Client: The target is a tyrosine specific protein phosphatases domain-containing protein from Actinomycetota.

Target sequence: MSTWNTTGGIHEIPLPGVSGRLMLCGKHFVGPDVESTRALLTDATIVCLVQRHELEHRYDEYVQWLDNNADSYAIWLPIADLDAPSLQSGVDLCEMIEGGVRAGHGFIVHCAAGIGRSGTIAVAVLMLLGLSCDDAITHVRSHRPMAGPETGAQTDFLRAFEKYLSDR

Starting minibinder: MKKEKLREILKNHEEGEKFLKETRKRVKDKRLRRKFVLLEIKNRAVMKIKDEEERKKKLEELLKEFEEFLKELEEFEKKQ

Predicted starting complex, target first:
């Protein structure tokens, strides 16, 4: 159930050529009830991109759930606000998501607002599925307003990711 | 581990979760951990297939991947 005005909502990012699904949201959508959020894609894996301090005291039950389910029902890759993962961590995460969606699995990727950090990961996943970086950015933005790289660090990560894809 | 035993373990939710949790502790190599996490994800996708014939076919493919992974894990552990 969406509480768009207080959470920023949740939006699906269509994935060409695969049966798996991908949604983006912010922490205020997933934090109150992770199981209701996961149920939107039946049994989605949660990809959490925020640091622990961004959740503690407000979403302590969600933090406990993340601690209990990391590397199983959750993948927790903390990224500082306005920043990007290392290339290696980003590649590892995005290739896991790619493999999962090709197998028909659903993922819900979130950061604080579900815009910058999460949008950047969604762009990288679309690049793995064959879109150019610019087309992937356009695709993400057209399905979740404002989503995508917001900072130089995030753009730099996507350029490094693009080079990684070219060189492999 | 033989595919027949692994099939039996994964069919039982409680035994399957215990097996996966214990196996996860053994996986210290980054590359192998990535492979294992993806295998767990594929297992969940397979278990949601409604058509019984398709689910059985996909499960057999997955069990081969698990078997190969476990051999890789054992080889890695021997080098330690």
């Amino acid at each position: 159930m969406s509480t768009w005005n207080t959470t920023g909502g949740i939006h699906e990012i269509p994935l060409p050529g695969v049966s798996g699904r991908l949604m983006l949201c912010g922490k205020h959508f997933v934090g109150p009830d992770v199981e209701s959020t996961r149920a939107l894609l039946t049994d989605a894996t949660i990809v959490c991109l925020v640091q622990r301090h961004e959740l503690e005291h407000r979403y302590d039950e969600y933090v406990q759930w993340l601690d209990n389910n990391a590397d199983s029902y959750a993948i927790w890759l903390p990224i500082a606000d306005l920043d990007a993962p290392s290339l290696q961590s980003g590649v590892d995460l995005c290739e896991m998501i790619e493999g999962g969606v090709r197998a028909g699995h659903g993922f819900i990727v979130h950061c604080a607002a579900g815009i910058g950090r999460s949008g950047t990961i969604a762009v990288a996943v679309l690049m793995l599925l064959g879109l150019s970086c610019d087309d992937a950015i356009t695709h993400v933005r057209s399905h979740r307003p404002m989503a995508g790289p917001e900072t130089g660090a995030q753009t730099d990560f996507l350029r490094a990711f693009e080079k990684y894809l070219s060189d492999r | 581990m033989k595919k027949e035993k692994l099939r039996e373990i994964l069919k039982n939710h409680e035994e399957g979760e215990k097996f996966l949790k214990e196996t996860r502790k053994r996986v210290k190599d980054k590359r192998l951990r990535r492979k294992f996490v993806l295998l767990e994800i594929k297992n969940r996708a397979v278990m949601k297939i409604k058509d019984e014939e398709e689910r059985k076919k996909k499960l057999e493919e997955l069990l081969k991947e698990f078997e190969e992974f476990l051999k890789e894990l054992e080889e890695f552990e021997k080098k330690q």

Consultant: Every structure and binding outcome here is a computational prediction, not a measurement.

Client: How does the binder fare with E17D in helix 2 and I41T in helix 3?

Consultant: Predicted binding is far weaker. Originally, E17 hydrogen bonds to target Y73, and I41 rests against target H105 and F107. Shortening the acid and making the isoleucine smaller and more polar could undermine both contacts, but the variant cannot be placed reliably, and neither mutation can be singled out.

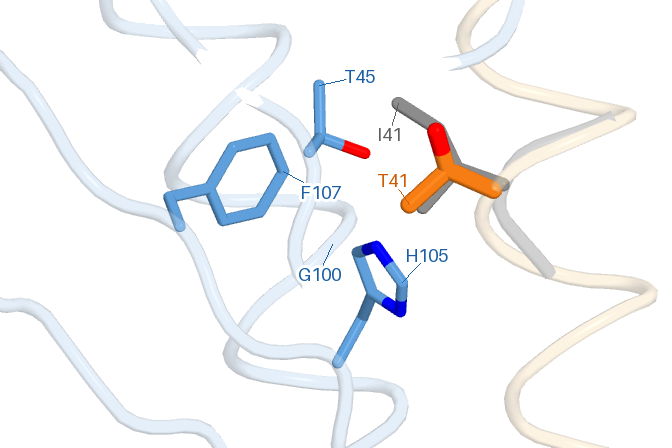
I41T near target T45, H105 and F107, with the old side chain gray, the new one orange and target residues blue. Throughout, dashed lines are the polar contacts of just the one model drawn; the text counts only contacts that most of the models share.

Client: What about K42I with A45G, both in helix 3?

Consultant: The modelled interface improves, and this becomes the current lead. K42 only grazes target A103, whereas I42 packs against it, while G45 largely gives up the alanine's contact there. Binder R44 and K48 also gain contacts with target H105. Isoleucine plausibly suits the nonpolar A103, and glycine may let the helix settle closer, though their contributions are not separated.

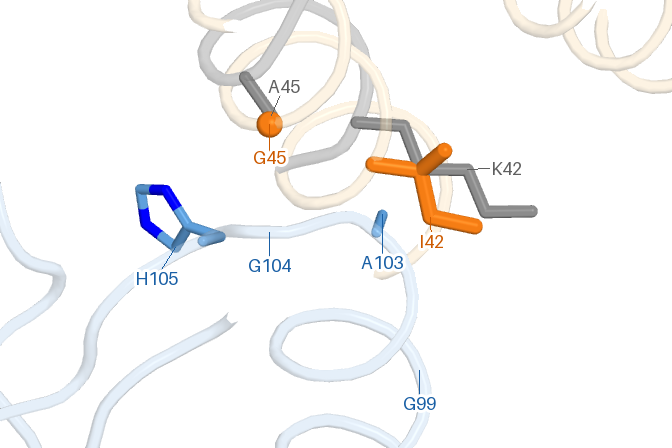
K42I and A45G beside target G99, A103, G104 and H105.

Client: And adding E40G in the same helix?

Consultant: That is a far better predicted binder, and the new current lead. E40 brushes target D71 and S72, while glycine makes no consistent contact. The likely benefit is removing a negative charge beside the acidic D71. Binder E17 also gains packing against target Y73.

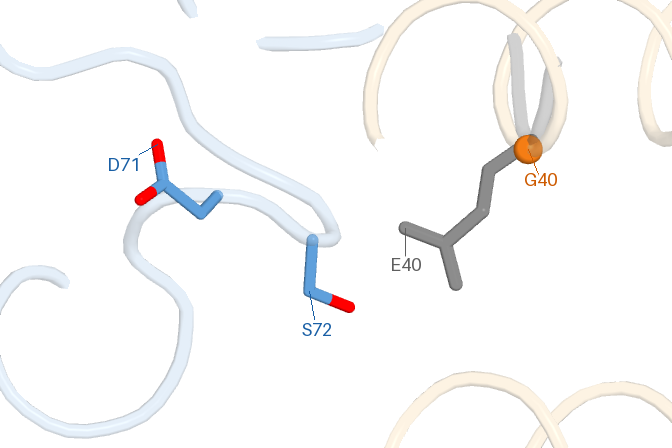
E40G with target D71 and S72.

Client: What does reversing a charge with E17K do?

Consultant: It is computed to be strongly unfavorable. Lysine still lies against target Y73 but loses the hydrogen bond, and binder K48 loses its bond to target H105. Glutamate can accept a hydrogen bond from the tyrosine hydroxyl, which lysine's charged amine cannot, so packing alone seems insufficient here.

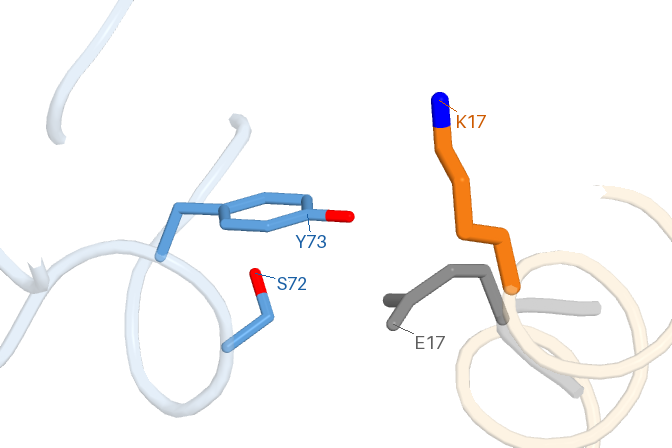
E17K next to target S72 and Y73.

Client: Suppose helix 3 takes V37A and L38V.

Consultant: Predicted binding is weaker than for the current lead. V37 touches target D71 and M96, but alanine reaches only D71. L38 spans target M96 and G99, but valine keeps only M96. Together, the smaller side chains probably cover this mostly nonpolar patch less well, and new contacts from binder R24 do not compensate.

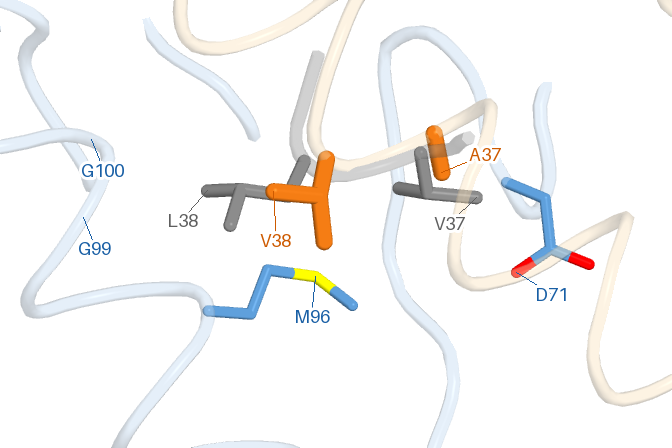
V37A and L38V with target D71, M96, G99 and G100.

Client: How about R24E in helix 2?

Consultant: The modelled interface deteriorates sharply. R24 lies against target D71, whereas glutamate hardly reaches it, presumably because like charges repel. The losses extend to helix 3, where R44 no longer bonds to the target's S72 backbone and K48 loses a salt bridge to target D43.

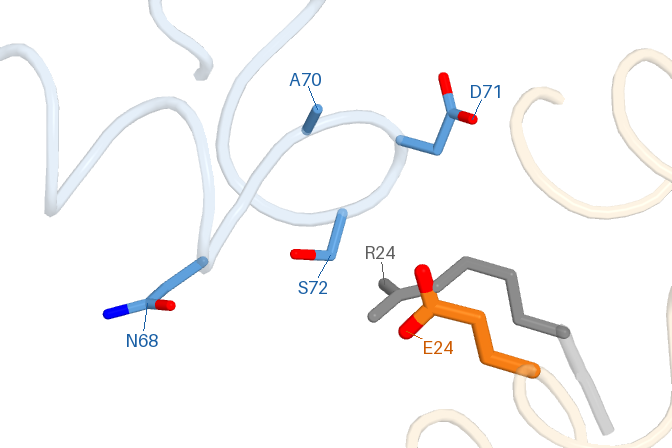
R24E near target N68, A70, D71 and S72.

Client: And the same exchange in helix 3, R44E?

Consultant: This is a far poorer predicted binder. In the current lead, R44 hydrogen bonds to target S72, including its backbone, and packs against Y73 and H105. Glutamate cannot donate a hydrogen bond to a backbone carbonyl, and nearby target D43 may repel it. That remains inference, since no dependable bound arrangement emerges.

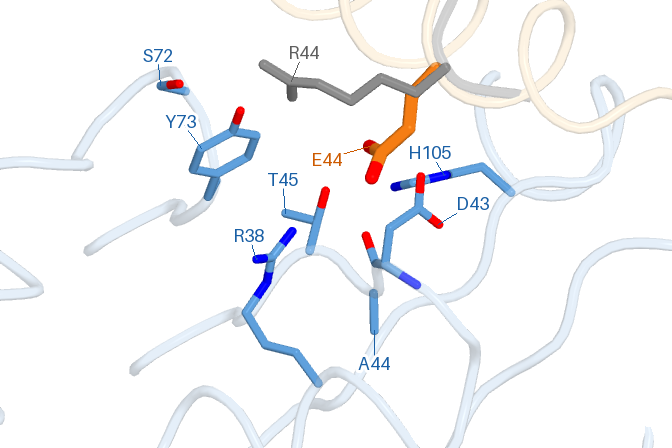
R44E laid onto the earlier design's pose, with target D43, S72, Y73 and H105.

Client: What happens with L38H and I41Y together?

Consultant: Predicted binding is much weaker. L38 and I41 normally cover target M96, G99, H105 and F107 between them. Bulkier rings bearing polar groups may fit that surface badly, but the variant's placement is too uncertain to show what either ring does.

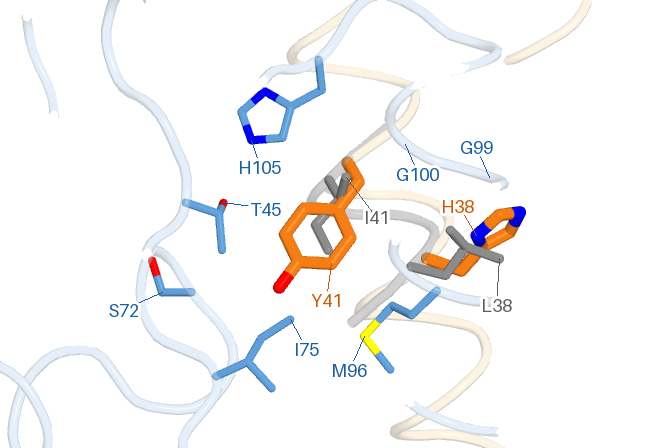
L38H and I41Y among target I75, M96, G99 and H105.

Client: What does R24Y give?

Consultant: It is computed to be highly unfavorable. Tyrosine keeps the packing against target D71 and even adds a hydrogen bond. However, binder R33 loses its salt bridge to D71, R44 its bond to the target's S72 backbone, and E17 its packing against target Y73. The ring appears to gain one contact at the expense of others.

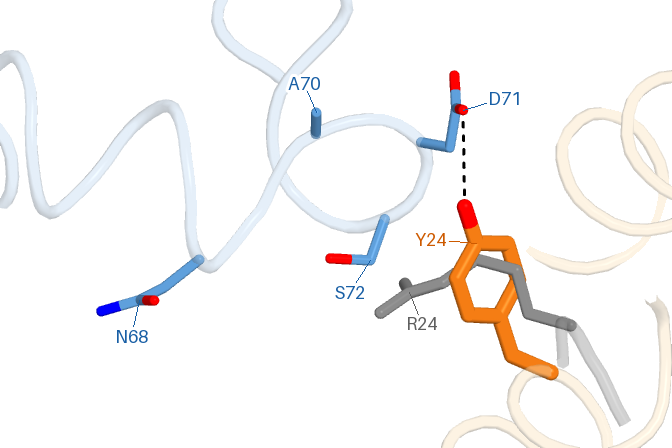
R24Y alongside target N68, A70, D71 and S72.

Client: How do L20I in helix 2 and V46I in helix 3 compare with the current lead?

Consultant: They make a poorer predicted binder. Position 20 has no lasting target contact either way, and position 46 only skims target A103 with either residue. Binder E17 loses its packing against target Y73, but the mutated residues' own contacts do not explain the decline.

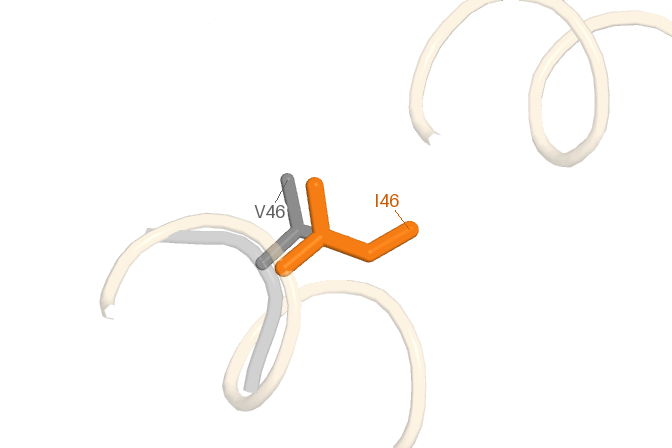
V46I, with no target residue close enough to be drawn.

Client: And R24N combined with I41H?

Consultant: The modelled interface deteriorates, and the binder sits differently. N24 loses the arginine's contact with target D71. H41 leaves the isoleucine's site at target M96, H105 and F107, instead touching D71 and S72 and bonding to the S72 backbone. A polar residue at 41 may anchor the helix less well, though R24N could contribute.

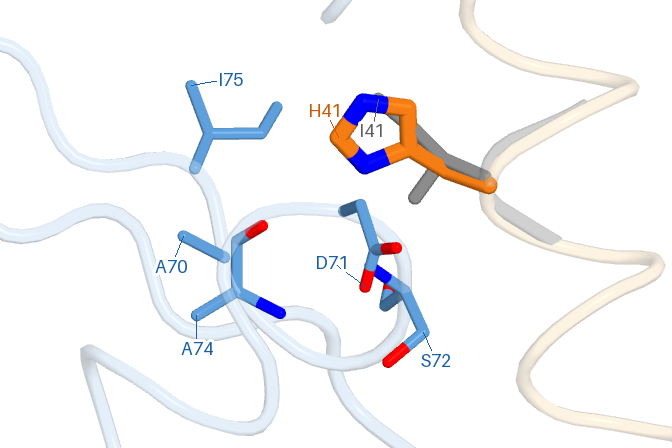
I41H with the old binder laid onto the new pose, near target D71, S72 and I75.

Client: What about R24V alone?

Consultant: Predicted binding is stronger, so R24V joins the current lead. Valine has only a glancing contact with target D71, where arginine packs. Elsewhere, binder K21 gains a hydrogen bond to target N69, and K48 trades its salt bridge with target D43 for a bond to the T42 backbone. A compact, neutral residue may let these neighbors settle, without glutamate's charge or tyrosine's bulk.

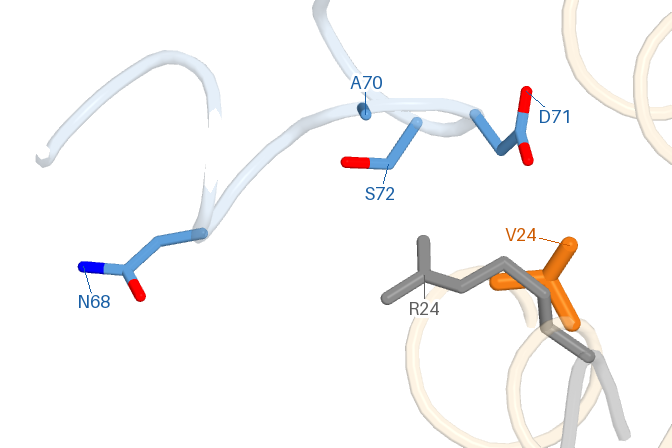
R24V beside target N68, A70, D71 and S72.

Client: How does the isomer swap I42L turn out?

Consultant: The variant is a much poorer predicted binder. I42 sits against target A103, while leucine only grazes G99 and A103. Since both are similarly hydrophobic, shape probably matters: isoleucine branches nearer the backbone, which may put its bulk where this small alanine can meet it.

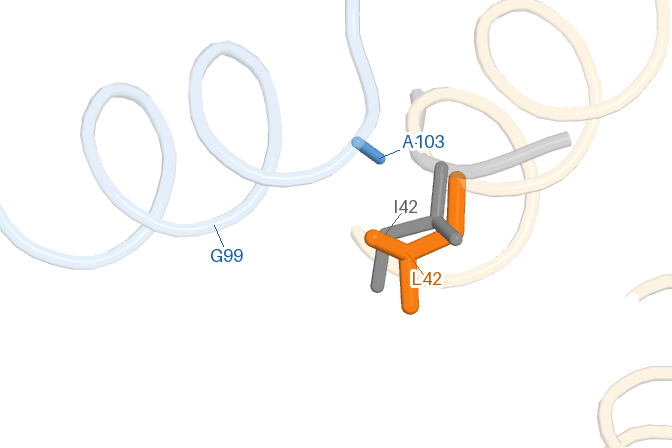
I42L with target G99 and A103.

Client: What is the effect of R44Q?

Consultant: The modelled interface deteriorates greatly. Glutamine preserves the packing against target Y73 and H105 and adds a hydrogen bond to H105, but the bond to the S72 backbone disappears. Together with R44E, this suggests that the site needs arginine's reach, its positive charge, or both.

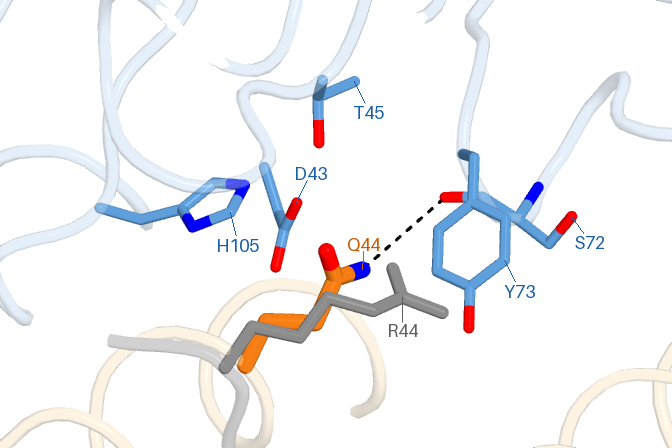
R44Q near target D43, S72, Y73 and H105.

Client: And I41M with V46W?

Consultant: The pair is computed to be very unfavorable, with no trustworthy placement on the target. In the current lead, I41 contacts target H105 and F107, while V46 scarcely meets A103. Flexible methionine may fit less snugly, or tryptophan may crowd the edge of the interface; the variant cannot distinguish these explanations.

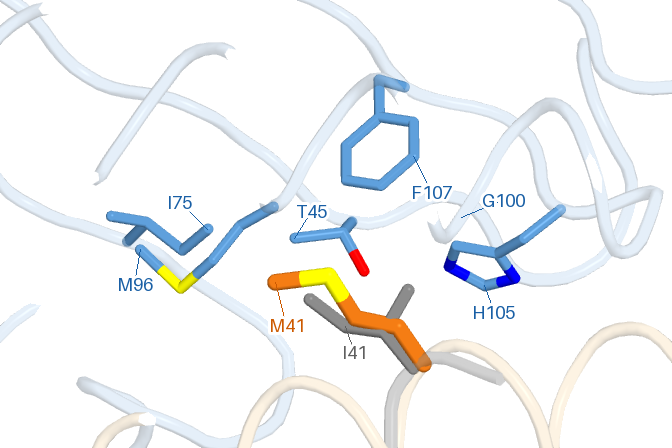
I41M among target I75, M96, H105 and F107.

Client: What comes of E17W plus I42M?

Consultant: Predicted binding is far weaker. Tryptophan lies against target S72 and Y73 but lacks glutamate's hydrogen bond to Y73, while methionine still contacts target A103. Binder K21 and K48 also lose their bonds to target N69 and T42, respectively. E17K and I42L suggest that both positions are sensitive, so either mutation could be responsible.

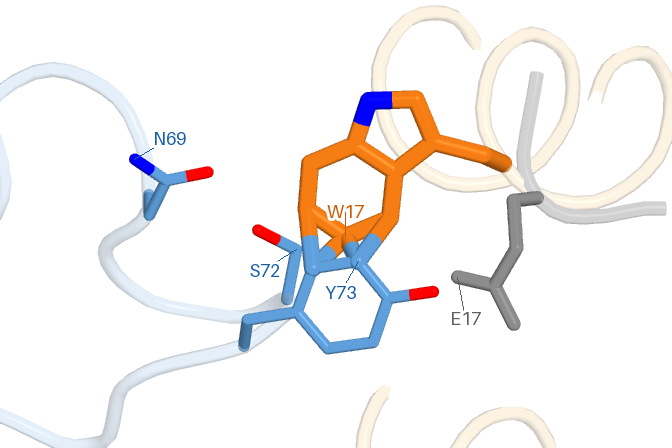
E17W beside target N69, S72 and Y73.

Client: How does R34I in helix 3 do?

Consultant: Predicted binding is essentially unchanged, and the current lead keeps R34. Arginine forms a salt bridge with target D92. Isoleucine gives that up but still touches D92 and adds packing against M96, so nonpolar contact may offset the lost charge pair.

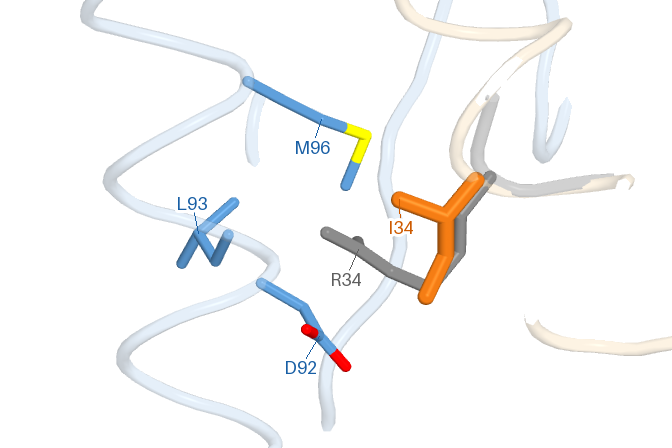
R34I with target D92, L93 and M96.

Client: Which design is best overall?

Consultant: The one carrying R24V, E40G, K42I and A45G. It is a far better predicted binder than the starting design, with a confidently modelled interface.

Final sequence: MKKEKLREILKNHEEGEKFLKETVKRVKDKRLRRKFVLLGIINRGVMKIKDEEERKKKLEELLKEFEEFLKELEEFEKKQ

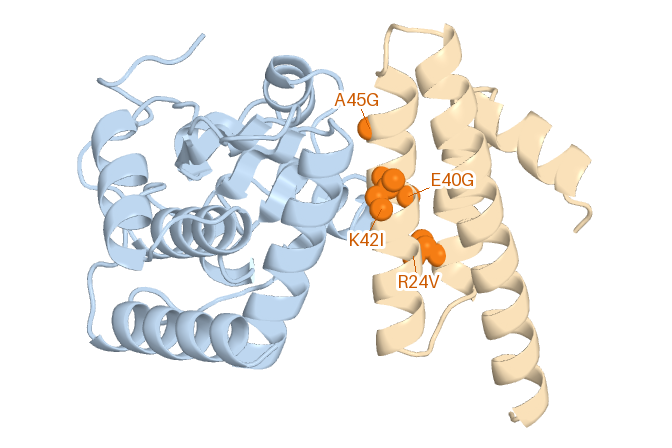
The final complex, with the target pale blue, the binder pale orange and side chains that differ from the start as orange spheres.

Client: So what does this target want from a binder?

Consultant: The predictions favor a closely fitted aliphatic face on helix 3: V37 and L38 over target M96, I41 against target H105 and F107, and I42 against target A103. Even leucine is unfavorable at 42. Variants that shrink 37 and 38 or replace I41 also lose ground, although that evidence comes from paired mutations.

Around that face, they favor specific polar partners, especially E17 for target Y73 and R44 for the target's S72 backbone. Binder K21, R33 and K48 add contacts with target N69, D71, and T42 and H105, respectively, while position 34 accepts arginine or isoleucine.

Near target D71, they favor small, uncharged residues, with valine at 24 and glycine at 40. Glycine at 45 is supported only alongside I42. The changes to avoid are acids at 24, 40 or 44, a bulky ring at 24, and replacements that sacrifice the hydrogen bonds of E17 or R44.